Target: quinol monooxygenase from Hyphomicrobiales.

Target sequence: MREAPDIPCIRLAEIEIDPVHRDAYMAALSQEIETALRVEPGVLTLHAVPDRNDPARIVIFEMYANAEAYQAHLVTPHFQTYKAATAHMVRSLKLTELSPSR

Starting minibinder: LLAELAEVIKTMTPKEVMSMYEGLYLLQRLRNSKDRRERRRLQRQIRRVIRRWRRIAREEGNEFYKVAAAFLQMLLDELEAKIAAEEAAEEANQ

Predicted starting complex, target first:
């Protein structure tokens, strides 16, 4: 089954939200995060932090056990429902992959 | 403090990434545990990790470990509150 050590999959999501949707977006995001942490053992953390200077800008720290866990997350019904429900609220999304370096 | 987290995670070294991975992995094991003895053991392990990270932060002046320890402590506090409520509800139903 396992041939090599797991390499964590790390993502930093920077999301700009239409301010009129901020509260609805945060409620949907909080629900999605709770569900993912509860039902996906490979999701190690999803932590959303609003920017202190711009509450409509959200930073999400994401760590998955490995790339497979990340790919599995993307196809879950709860994630897809969240993306569909919030698509019109998001003005921009920047997703940065963070790799371990020595 | 929350902005500090965003800053430190953008520049993690490989050692810091693996440290964070280990701490968060223990937390996920705690989240998934239903056994009270295992929960207490995992809580102790996580508290030891936090103490170690705080020691490193002090000794090396390392902002990552200072912020990481605060972050892991916050997540542990939240999870412990959920666990305590679950255990209290179970006892109330007996």
């Amino acid at each position: 089954m396992r041939e090599a050590p797991d390499i964590p999959c790390i993502r930093l999501a920077e999301i700009e939200i239409d301010p009129v949707h901020r509260d609805a977006y945060m409620a949907a995001l909080s629900q999605e995060i709770e569900t993912a942490l509860r039902v996906e053992p490979g999701v190690l953390t999803l932590h959303a932090v609003p920017d202190r200077n711009d509450p409509a800008r959200i930073v999400i720290f994401e760590m998955y056990a490995n790339a497979e866990a990340y790919q599995a997350h993307l196809v879950t019904p709860h994630f897809q429902t969240y993306k569909a429900a919030t698509a019109h609220m998001v003005r921009s999304l920047k997703l940065t992959e963070l790799s371990p370096s020595r | 403090l929350l902005a500090e987290l965003a800053e430190v995670i953008k520049t993690m070294t490989p050692k810091e990434v693996m440290s964070m991975y280990e701490g968060l992995y223990l937390l996920q094991r705690l989240r998934n545990s239903k056994d009270r003895r295992e929960r207490r053991r995992l809580q102790r392990q996580i508290r030891r990790v936090i103490r170690r990270w705080r020691r490193i932060a002090r000794e090396e002046g390392n902002e990552f470990y200072k912020v990481a320890a605060a972050f892991l402590q916050m997540l542990l506090d939240e999870l412990e509150a959920k666990i305590a409520a679950e255990e209290a509800a179970e006892e109330a139903n007996q």

All structures here are computed rather than measured, as is every verdict on whether a mutation strengthens, weakens or maintains binding.

## Trial 1: V17M

Q: What does V17M do in the binder's second helix?

A: It is predicted to be harmless, and the starting design remains the current lead. Valine rests against target I10 and P100. The longer methionine also reaches target P8, but with contacts both gained and lost elsewhere, no net benefit appears.

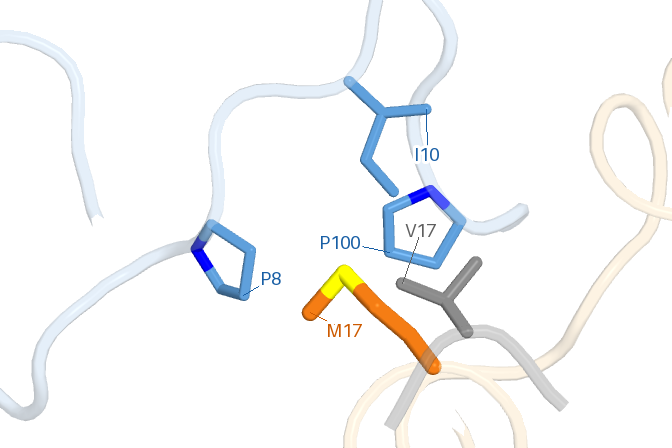
V17M near target P8, I10 and P100, with the old side chain gray, the new one orange and target residues blue. The close-ups each come from a single predicted structure, whose polar contacts are dashed; only those that persist from model to model count as bonds in the text.

## Trial 2: N32M

Q: How does N32M, farther along helix 2, fare?

A: It ranks far better and becomes the current lead. Asparagine only grazes target R38 and P41, whereas methionine settles against both. Its flexible, nonpolar chain probably suits the proline ring and the hydrocarbon part of the arginine.

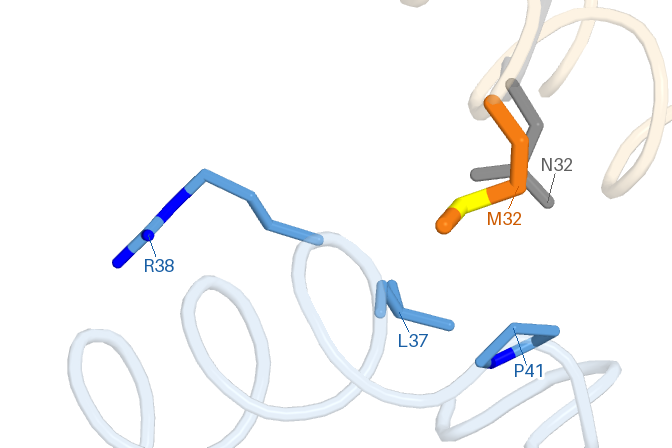
N32M beside target L37, R38 and P41.

## Trial 3: R31Y

Q: What follows from R31Y, one position earlier?

A: The mutation is predicted to be very damaging and is dropped. Arginine lies against target L37, but the tyrosine variant cannot be placed reliably on the target, so contacts cannot explain the loss.

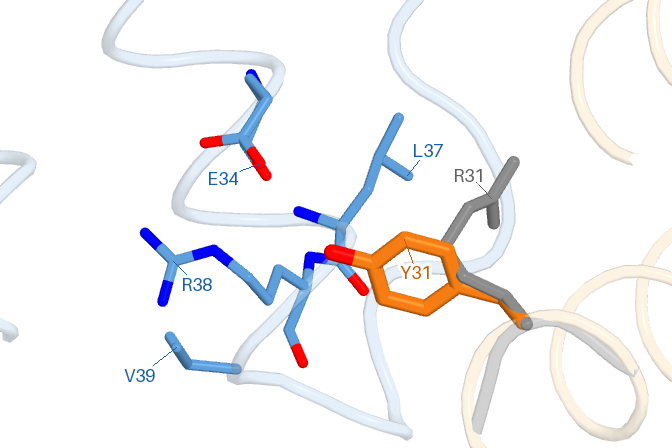
R31Y laid onto the earlier design's pose, with target E34, L37, R38 and V39.

## Trial 4: Q28F+F71T

Q: What happens with Q28F+F71T, in helices 2 and 4?

A: The pair greatly underperforms in silico and is discarded. Binder Q28 hydrogen-bonds to the backbone of target L37, E40 and V43, while binder F71 contacts target H47 and F61. The variant sits differently, and neither new residue keeps a stable contact. Losing the amide's bonds, the aromatic packing or both could be responsible.

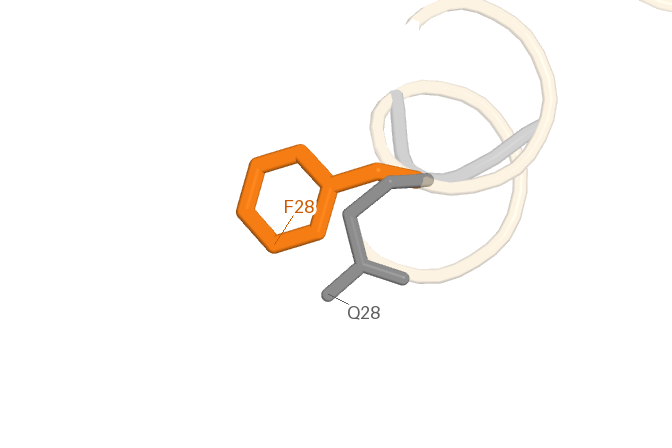
Q28F with the old binder laid onto the new pose, where no target residue is close enough to draw.

## Trial 5: P14E

Q: Does P14E, at the start of helix 2, change the ranking?

A: Yes, it ranks better and is carried forward. Glutamate packs against target P100, which proline only brushes, and binder M12 gains a backbone hydrogen bond with target S101. Removing the rigid proline may let the adjoining loop settle.

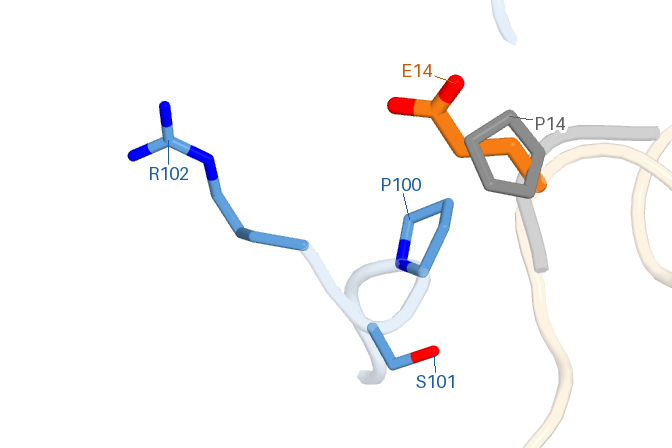
P14E with target P100, S101 and R102.

## Trial 6: L2M+L24H

Q: How does L2M+L24H, in helices 1 and 2, compare with the current lead?

A: It is predicted to be advantageous, and both mutations stay. Binder L2 scarcely reaches target H47 and V49, while methionine engages both, plus V59 and F61. Binder H24 keeps leucine's contacts with target T45 and M63 and adds a hydrogen bond to T45. Wider nonpolar coverage and a partner for the threonine could each help, but neither is tested alone.

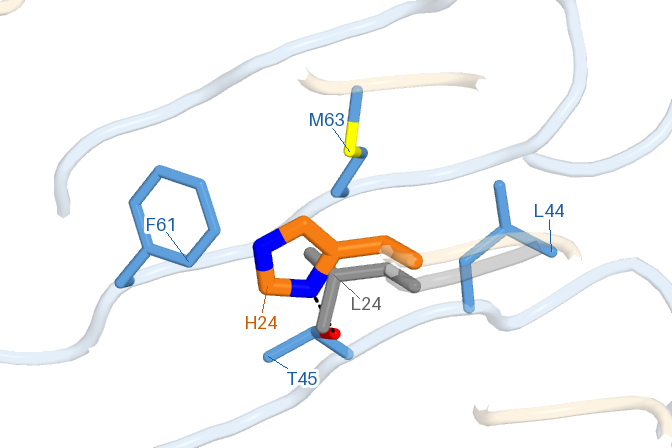
L24H among target L44, T45, F61 and M63.

## Trial 7: L5P+Y21E

Q: What is the effect of L5P+Y21E, also in helices 1 and 2?

A: The variant ranks far worse and is set aside. Binder L5 touches target F61, and binder Y21 covers target P8, L44, M63 and A65. After mutation, no dependable pose emerges. Proline may disrupt helix 1, and glutamate may put charge on a nonpolar patch, but their effects cannot be separated.

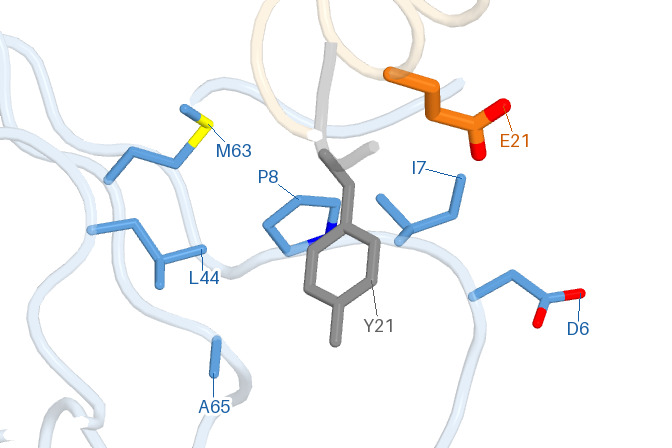
Y21E with target residues including P8, L44, M63 and A65.

## Trial 8: I9L

Q: Does I9L, in helix 1, make a difference?

A: It is predicted to be tolerated, leaving the current lead unchanged. Both isomers meet target F61 and L98, consistent with their similar size and chemistry. Binder M12 gains contacts, while binder A6 and E14 lose some.

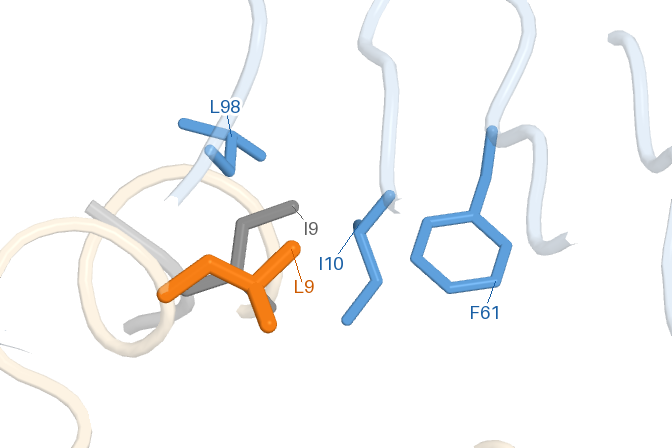
I9L next to target I10, F61 and L98.

## Trial 9: Y25W

Q: What does Y25W do in the middle of helix 2?

A: The ranking hardly moves, and the mutation is not kept. The larger tryptophan leans on target L44, which tyrosine only skims, but the added contact brings no clear predicted gain.

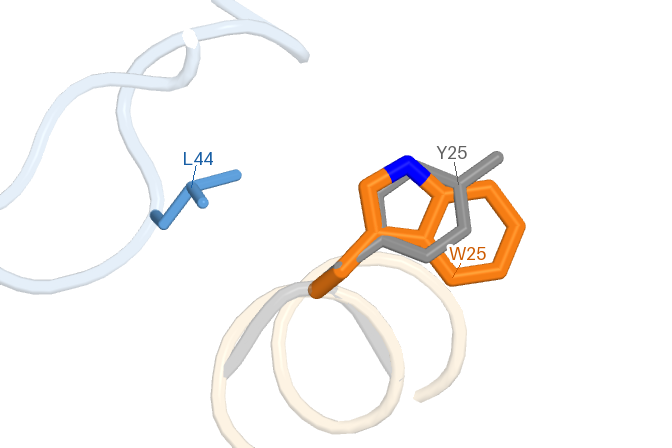
Y25W beside target L44.

## Trial 10: I9L+V17M

Q: What happens when two earlier mutations are combined as I9L+V17M?

A: Together they outperform the current lead in silico, and both are adopted. Binder L9 retains target F61 and L98, while M17 adds target I10 to valine's contacts with P8 and P100. Binder M12 also picks up target L98 and S99. Each mutation is neutral alone, so they may cooperate, although the single V17M trial uses an earlier design.

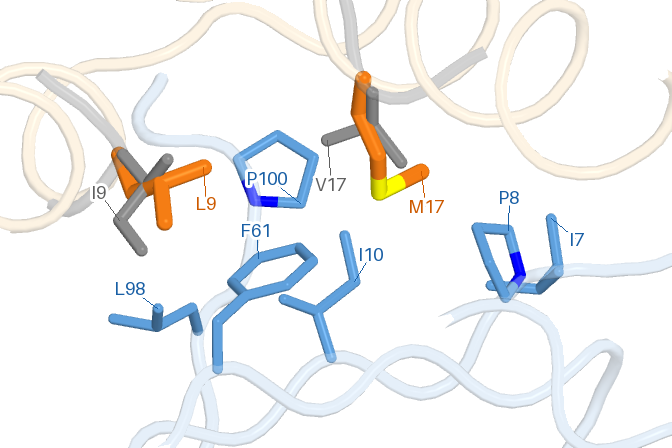
I9L+V17M with target residues including P8, I10, F61, L98 and P100.

## Trial 11: R31W

Q: How does R31W, in helix 2, fare?

A: It ranks about the same, so arginine stays. Tryptophan keeps the contact with target L37 and extends to E34 and R38, while binder M20 and Y21 lose some contacts. Ring bulk alone is therefore unlikely to explain the R31Y result, though the surrounding design has since changed.

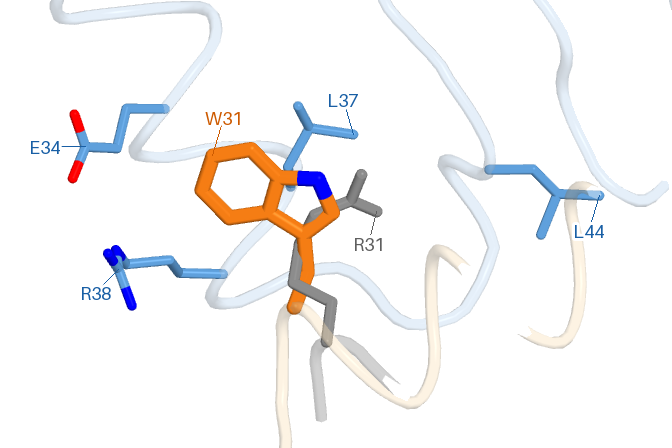
R31W near target E34, L37, R38 and L44.

## Trial 12: E14F+M20Y

Q: What comes of E14F+M20Y, both in helix 2?

A: The pair is predicted to be harmless but is not carried forward. Binder F14 adds target I7 while keeping P100. Binder Y20 keeps target M63 but exchanges F61 for I10. Binder M2 and F71 lose some packing, so the rings may simply redistribute contact.

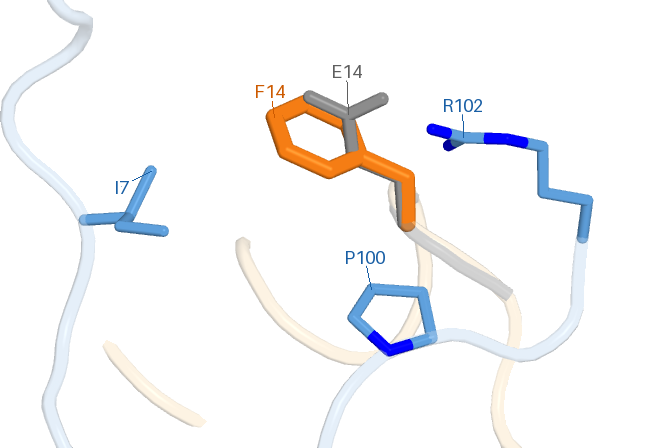
E14F with target I7, P100 and R102.

## Trial 13: M17V+Y21F

Q: Where does M17V+Y21F, on neighboring turns of helix 2, rank?

A: It ranks worse, and the current lead stands. Valine loses methionine's contact with target I10. Phenylalanine, lacking tyrosine's hydroxyl, loses the hydrogen bond to the backbone of target A65 and the contact with D6, although it gains M63. Either mutation could contribute.

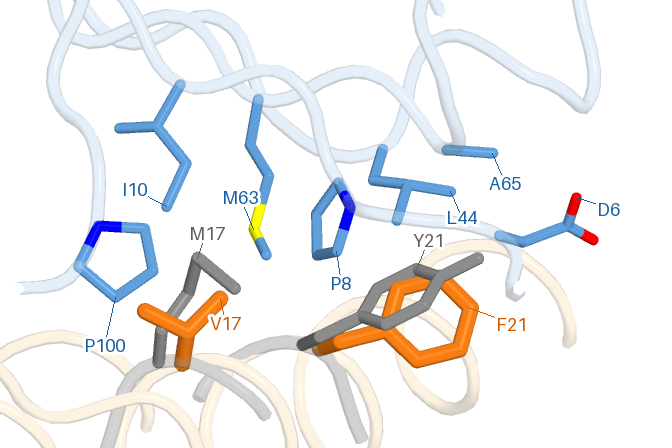
M17V+Y21F among target D6, P8, I10, L44, M63, A65 and P100.

## Trial 14: M74F

Q: What does M74F change in helix 4?

A: It is predicted to be tolerated, with no gain, and methionine is retained. Both side chains rest on target H47, which seems to accept a flexible chain or a ring here.

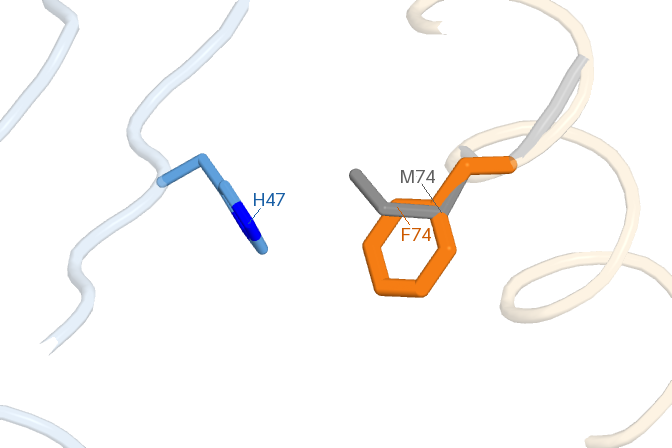
M74F beside target H47.

## Trial 15: M17I

Q: How does the design respond to M17I, in helix 2?

A: This mutation is predicted to be harmful and is rejected. Isoleucine keeps target P8 and P100 but misses I10, and binder Y21 loses its hydrogen bond to target A65. As with valine, a shorter, branched side chain seems to lack the reach that methionine has in this design.

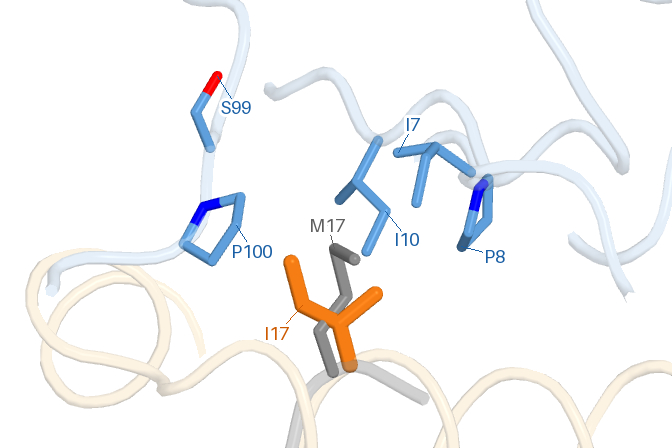
M17I near target I7, P8, I10, S99 and P100.

## Trial 16: Y21A+E78P

Q: What results from Y21A+E78P, in helices 2 and 4?

A: The variant ranks about level with the current lead and is not adopted. Alanine keeps only target P8, giving up D6, L44 and A65. Binder E78 has just a glancing contact with target H47, and proline makes no lasting one. Binder L75 gains contact with H47, but the contacts do not explain why so much can be lost at no evident cost.

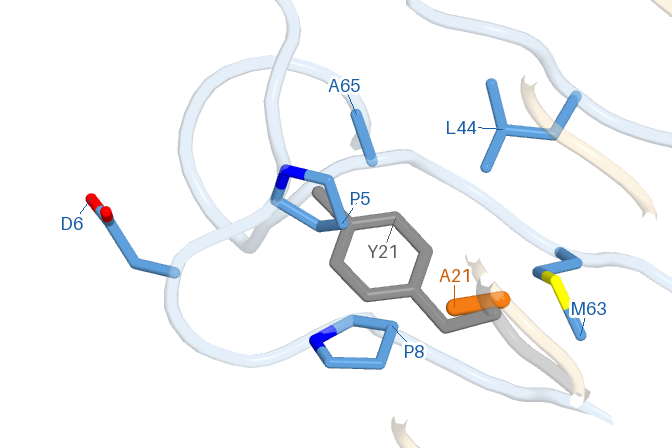
Y21A with target P5, D6, P8, L44, M63 and A65.

## What this target wants

The best design overall carries L2M+I9L+P14E+V17M+L24H+N32M and ranks far better than the start.

Final sequence: LMAELAEVLKTMTEKEMMSMYEGHYLLQRLRMSKDRRERRRLQRQIRRVIRRWRRIAREEGNEFYKVAAAFLQMLLDELEAKIAAEEAAEEANQ

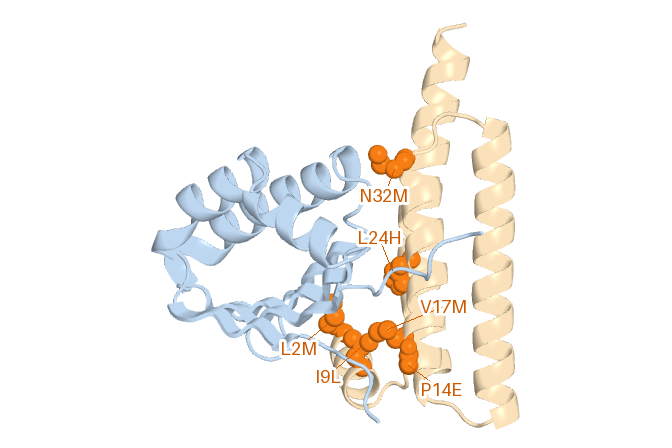
The final complex, with the target pale blue, the binder pale orange and side chains that differ from the start as orange spheres.

The predictions favor a largely nonpolar binder face centered on helix 2. Methionine at binder position 32, against target R38 and P41, gives the clearest single gain. Methionine at 17, alongside leucine at 9, spans target P8, I10 and P100, and glutamate is preferred to proline at binder position 14.

On the target's strands, the favored combination is binder M2 over target H47, V49, V59 and F61, with binder H24 hydrogen-bonded to target T45. The predictions also favor keeping binder Q28, whose amide meets the target backbone, together with the aromatic F71.

They disfavor isoleucine at binder position 17, tyrosine at 31, and the pairs Q28F+F71T, L5P+Y21E and M17V+Y21F, although Y21 itself appears dispensable in one variant. Larger rings at binder positions 14, 20, 25 and 74, or tryptophan at 31, are tolerated without improving predicted binding, so extra contact alone is not enough.